# Reshaping a nanobody against a DUF5082 family protein

The target, a DUF5082 family protein from *Thermocaproicibacter melissae* (possibly one domain of it): MLLSWLYERIHEIEREIQRLKNQNQQYRQKIRQIEKIYDKMQSAKRSLIAQKNDLSSFSNESLPNWKGHLHTTEFVNPVQQWLVSSSYPQVIRQVDANMDALNDAKTDYENRILHNYGIIGDLAARINSLENEIENQLN

The starting nanobody: QVQLQESGGGLVQPGGSLRLSCAASGSNLNLSYMGWYRQAPGKQRELVAAILSSGNTIYADSVKGRFTISRDNAKNTVYLQMNSLKPEDTAVYYCTAYDDSDEDFYWGQGTQVTVSS

Here is the predicted structure of the unmutated complex.
């Protein structure tokens, strides 16, 4: 096998390794973007929980001149049943689902990175084999 | 400038267990990827398992369910717990790591694992 062919093979493998390294850097940039969005959603979730708790506390307060059946049936019960027990929890569950989807996307990029590092490792081993063949031919 | 030192290899009966360790040392280490390859006599070297610093893992099909990779990021150490060992697992096991600081792969000298009755 010609020495020039062996050197050309090594250069081809080196270019593929560099392409895979560049691709992994792009995947890392995507992961950083996902992490930023996740942090923003986590902050939004905390605010929603705080608003739900404030509304629950406010709706349970007694007003000195507004008590009895009308206050309970027209204010306390609807706020607790509709907003606190239904609407806020529904939005919070949707935020949780979106955060789970972001984690799934991050894991998919991490799997792609793992796959590429495996290929790079195999290619590096092939370079070592070709370099040994060159050394053998040169003496 | 990463040095990898494997330990934990040896002779074991079929069905037995071994735990391999690989500690990385050097300056300015940023090891995003650590893993294990193996090479049996007369065969090409193959990936066994790998792990990212995030904890995400990949396994060869031949070892799924029997081997578990883990790492301690603070110690820059990767572990391979090998259970239900078979004679086909006999090989030299090599630790590998990718250091993001110099963008290069490093290899250990290997540790022999022999599964024989």

The site is helical. Target residues Ile113, Leu114, Tyr117 and Ile120 form a hydrophobic strip, with Glu110 at one end and Lys21 and Arg28 alongside. The nanobody meets it with all three CDR loops and some framework residues.

Numbering is sequential along each chain, not by an antibody scheme. All structures and binding effects here are computed, not measured, and may be mistaken. Each candidate modifies the incumbent, the best design so far, and is compared with it.

## CDR2 and the hydrophobic strip

N56W+Y98M is predicted to bind far more weakly. In the starting design, the binder's Asn56 hydrogen-bonds to target Glu110 and Asn111, while its Tyr98 rests against target Lys21 and Tyr117. The candidate has no reliable pose, so crowding by tryptophan and loss of the ring at 98 are only possible causes.

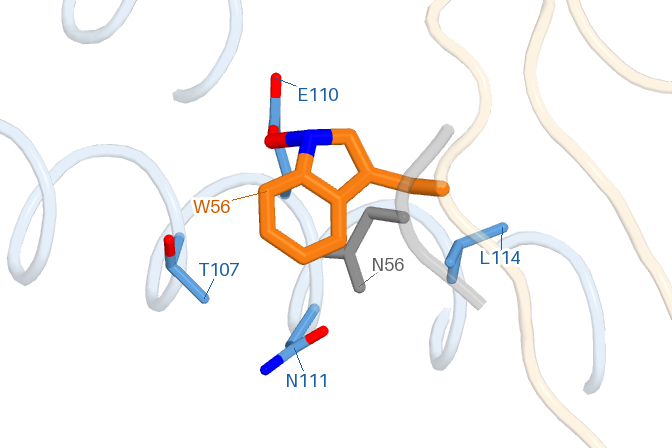
N56W near target Glu110, Asn111 and Leu114, with the old side chain gray, the new one orange and target residues blue. Each close-up shows one of several predicted models, with close polar atoms joined by dashes; the text counts only contacts that most of the models share.

L52V+N56Y+I58L brings a large predicted loss. The binder's Leu52 normally spans target Glu110, Ile113, Leu114 and Tyr117, and its Ile58 also touches Leu114. Valine may fall short and tyrosine may be too bulky, but the model cannot place this candidate with confidence.

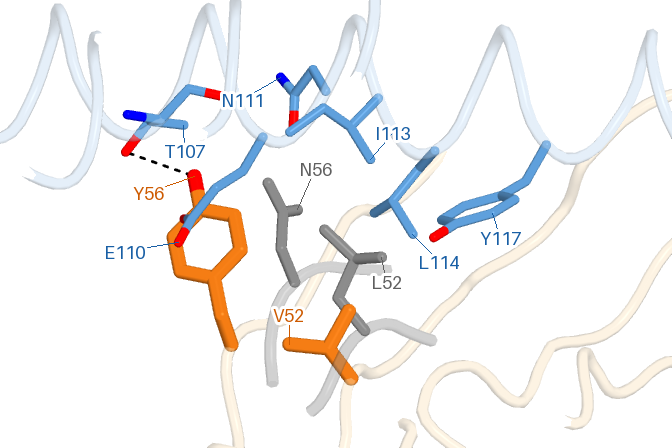
N56Y and L52V with target Glu110, Asn111, Ile113, Leu114 and Tyr117.

I58V+Y98P+F105Q ranks far lower. Besides shortening position 58, it removes two CDR3 rings that lie against target Tyr117, one of which, Phe105, also reaches target Ile120. Proline may distort the loop too, though no dependable pose emerges to check this.

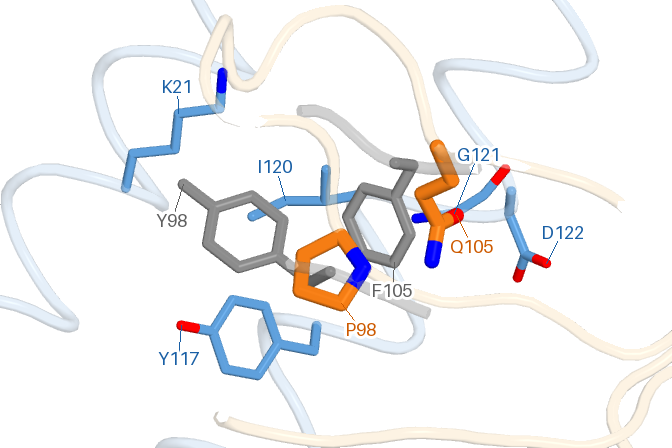
F105Q and Y98P, laid onto the earlier design's pose, with target Lys21, Tyr117 and Ile120.

N56A is predicted to bind more tightly and becomes the incumbent. Alanine gives up the hydrogen bonds to target Glu110 and Asn111 and the contact with Leu114, simply resting on Glu110. Elsewhere, the binder's Phe105 gains contact with target Gly121. Exposed hydrogen bonds compete with water and can be worth little, so a smaller residue may let the whole binder settle better.

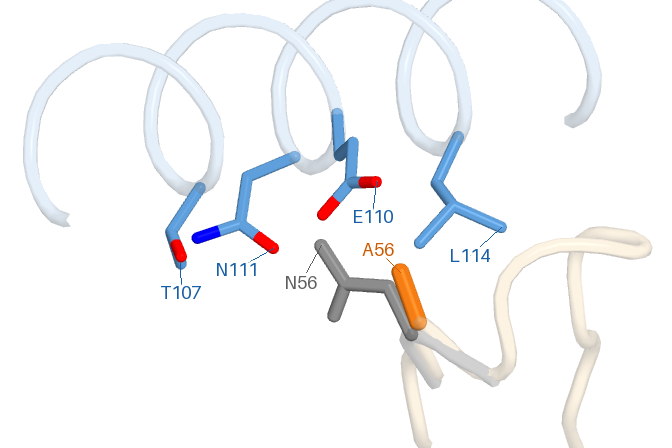
N56A beside target Glu110, Asn111 and Leu114.

A50V+L52T+A56V is expected to hurt badly. Two CDR2 alanines become branched, one grazing target Leu114 and the other touching Glu110, while Leu52 becomes shorter and more polar. Threonine plausibly suits the hydrophobic strip poorly, but with no trustworthy pose the causes stay unresolved.

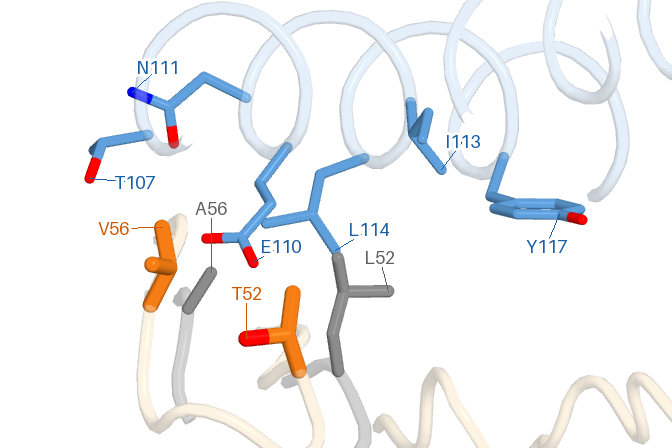
L52T and A56V with target Glu110, Ile113, Leu114 and Tyr117.

## CDR1 and CDR3 around target Tyr117

Y98F ranks about level, so the incumbent stays. Phenylalanine lies against target Lys21 and Tyr117 just as tyrosine does, which suggests that the hydroxyl contributes little.

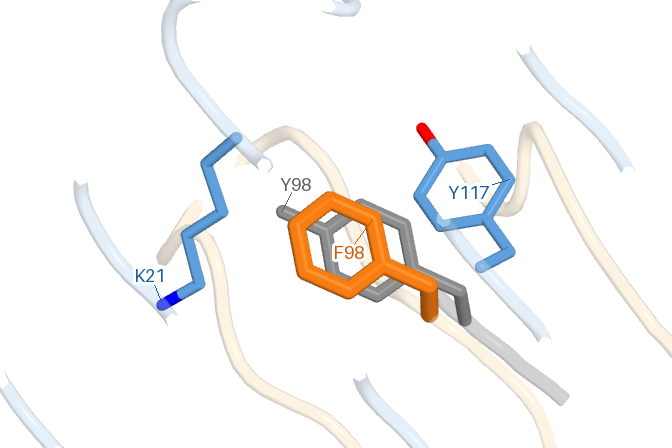
Y98F beside target Lys21 and Tyr117.

S32W+A50F+F105N gives a large predicted loss. The binder's Trp32 trades serine's hydrogen bond to target Arg28 for packing on Arg28 and Ile113. Its Phe50 reaches target Tyr117, while its Asn105 holds no lasting contact. The pose shifts: binder Tyr33 leaves target Leu114, and binder Tyr37 loses hydrogen bonds to the target's Gly118 backbone and Asp122. The new rings may make their contacts by displacing established ones.

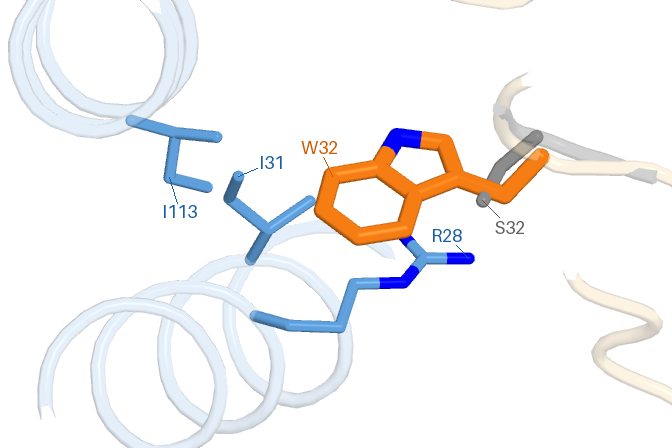
S32W with target Arg28, Ile31 and Ile113, the old binder laid onto the new pose.

S32G+Y33P+F105N is predicted to bind more weakly. In the binder, Gly32 lets go of target Arg28, Pro33 keeps target Tyr117 but loses Leu114, and Asn105 only brushes the surface. Binder Ala50 and Thr96 pick up target Tyr117, but Leu52 loses it, and Tyr37 loses its bond to target Asp122. Thinner coverage of the strip is a likely cost.

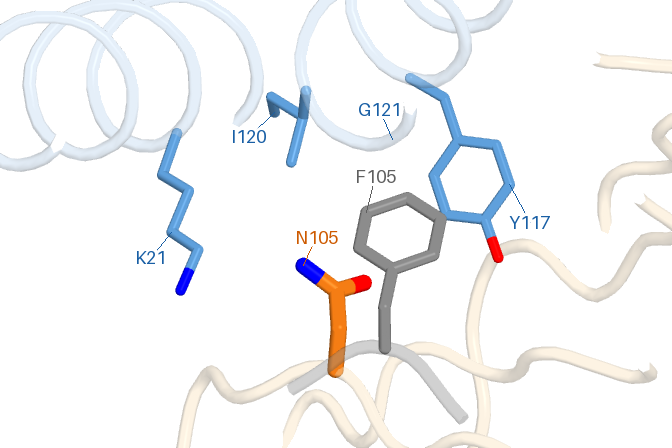
F105N near target Lys21, Tyr117, Ile120 and Gly121.

S32P+Y98F+E103Q ranks higher, and all three changes carry forward. The binder's Pro32 gives up the hydrogen bond to target Arg28 and only grazes it and Tyr117. Its Gln103 keeps a backbone hydrogen bond to target Lys21 and adds packing there. Y98F is neutral alone, which points toward the other changes without separating them. Proline may steady CDR1, or glutamine may fit better beside the lysine.

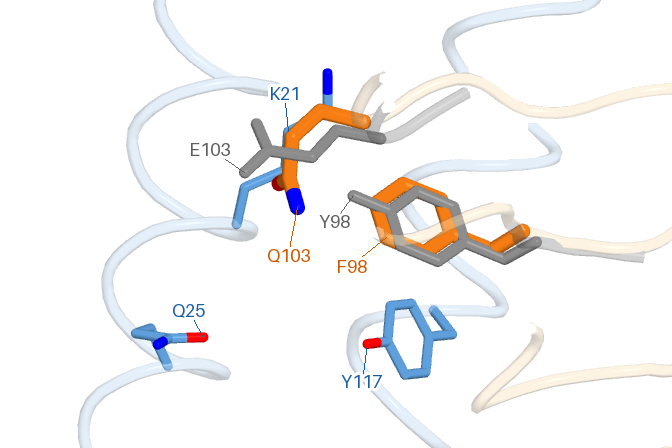
Y98F and E103Q with target Lys21, Gln25 and Tyr117.

I58S+F105V yields a predicted gain and becomes the incumbent. The binder's Ser58 still touches target Leu114. Its Val105 gives up phenylalanine's contacts with target Tyr117, Ile120 and Gly121 and sits against Ala124 instead. Framework Tyr37 gains a hydrogen bond to the backbone of target Asp122. Less bulk may let the framework approach the helix more closely, though neither change is tested alone.

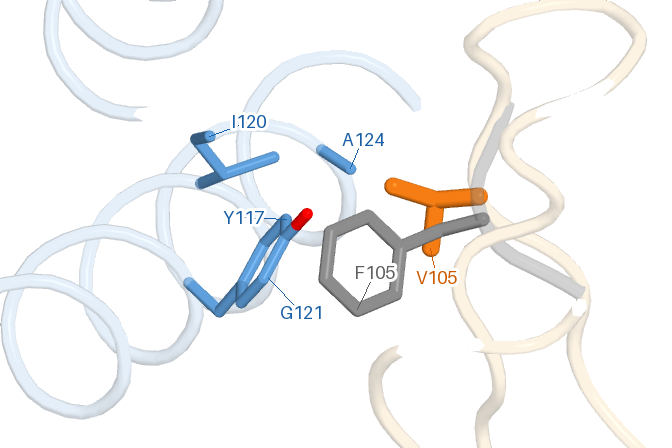
F105V with target Tyr117, Ile120, Gly121 and Ala124.

## The charged flank and the central contacts

D100G+Q103R is predicted to bind much more weakly. Glycine removes the binder's Asp100 salt bridge with target Arg28 and its hydrogen bond to target Gln25. Binder Arg103 forms a new salt bridge with target Glu14, but binder Tyr37 loses its bonds to target Asp122, and binder Phe98 moves from target Lys21 to Ile120. The new charge pair apparently cannot make up for these losses.

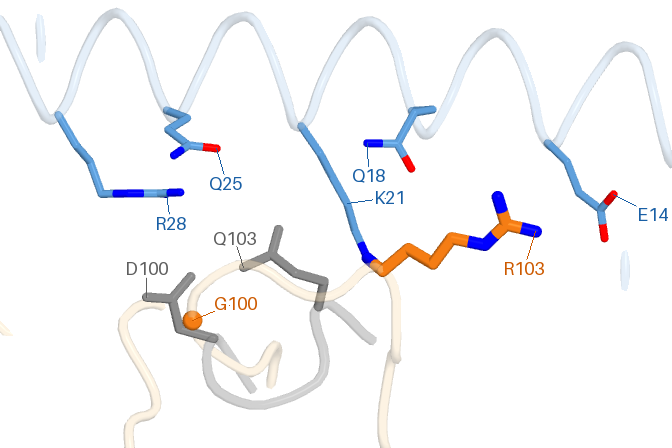
Q103R and D100G with target Glu14, Lys21, Gln25 and Arg28.

Y33I+L52I+F98L ranks far lower. The binder's Ile33 keeps target Tyr117 but exchanges Leu114 for Ile113. Its Ile52 loses target Ile113 and Tyr117, while its Leu98 keeps the same partners as phenylalanine. Binder Ala50 and Thr96 gain target Tyr117, but Asp100 loses target Gln25 and Val105 loses target Ala124. All the replacements are hydrophobic, so shape probably matters as well as hydrophobicity.

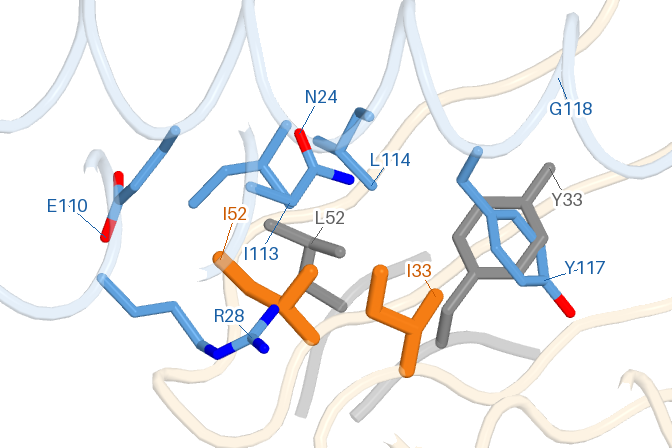
L52I and Y33I with target Glu110, Ile113, Leu114 and Tyr117.

## The loop edges and their neighbors

S54N+S58G is expected to hurt. The binder's Asn54 preserves serine's hydrogen bond to target Glu110, but its Gly58 hardly reaches target Leu114. Binder Tyr37 also loses its bond to the target's Asp122 backbone. Removing the side chain at 58 may loosen the fit, although the asparagine could contribute.

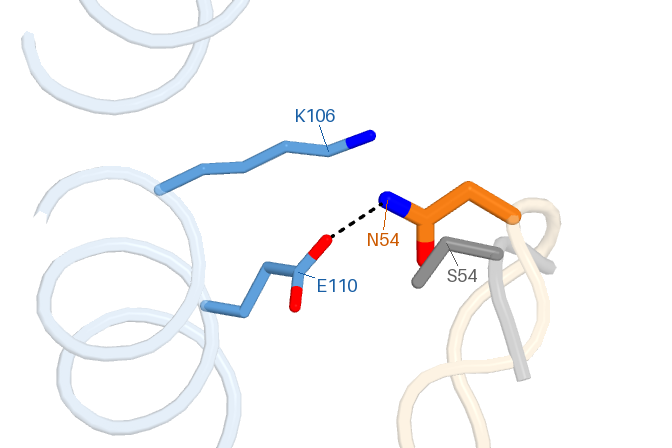
S54N near target Lys106 and Glu110.

P32I makes no clear predicted difference, so proline stays. Isoleucine presses on target Arg28 and Tyr117, which proline only grazes. Added contact here does not seem to pay, and proline's rigidity appears dispensable.

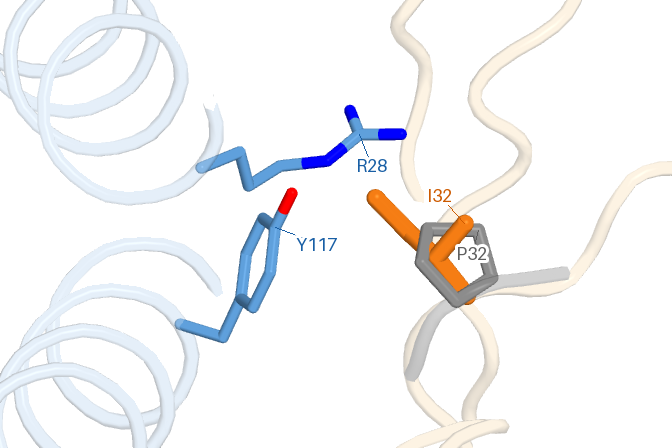
P32I beside target Arg28 and Tyr117.

L52V+D100Y+V105L produces a large predicted loss. It shortens the binder's leucine on the strip, removes the charge facing target Arg28, and enlarges the residue against target Ala124. Any of these could matter, and no convincing pose is available to distinguish them.

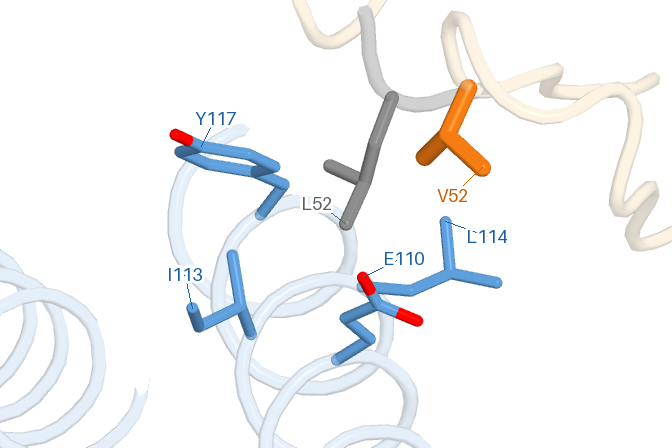
L52V with target Glu110, Ile113, Leu114 and Tyr117.

## The resulting interface

The best design carries S32P+N56A+I58S+Y98F+E103Q+F105V. It is predicted to bind far more tightly than the start, with a confidently modelled interface.

Its sequence: QVQLQESGGGLVQPGGSLRLSCAASGSNLNLPYMGWYRQAPGKQRELVAAILSSGATSYADSVKGRFTISRDNAKNTVYLQMNSLKPEDTAVYYCTAFDDSDQDVYWGQGTQVTVSS

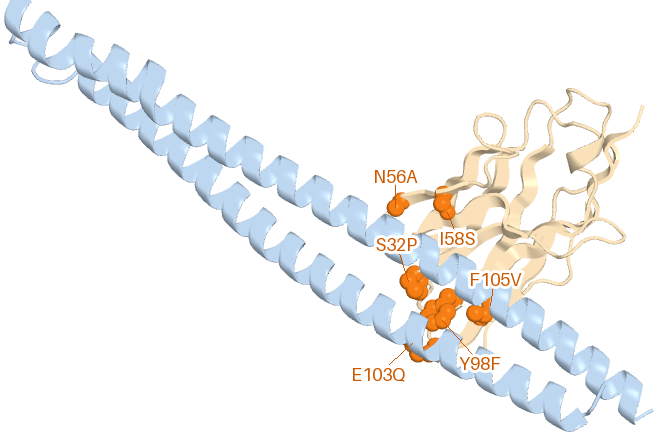
The final complex, with the target pale blue, the binder pale orange and side chains that differ from the start as orange spheres.

## What this target wants

The predictions favor covering target Leu114 and Tyr117 with the binder's Tyr33 and Leu52, and placing an aromatic ring, tyrosine or phenylalanine, at 98 against target Lys21 and Tyr117. Around this core, binder Asp100 pairs with target Arg28 and Gln25, and binder Ser54 bonds to target Glu110. In the framework, Tyr37 hydrogen-bonds to target Gly118 and Asp122, and Trp107 rests on target Gly121.

At the binder's edges, the predictions favor compact residues: alanine at 56 and, as a pair, serine at 58 and valine at 105. Position 32 accepts proline or isoleucine, and neutral glutamine is accommodated at 103.

They disfavor replacing Tyr33, Leu52 or Asp100, adding bulk at 50 or 56, and putting asparagine or glutamine at 105. These warnings all come from combined changes, so each is tentative. New contacts appear to be a poor bargain when they unseat the central packing or Tyr37's hydrogen bonds.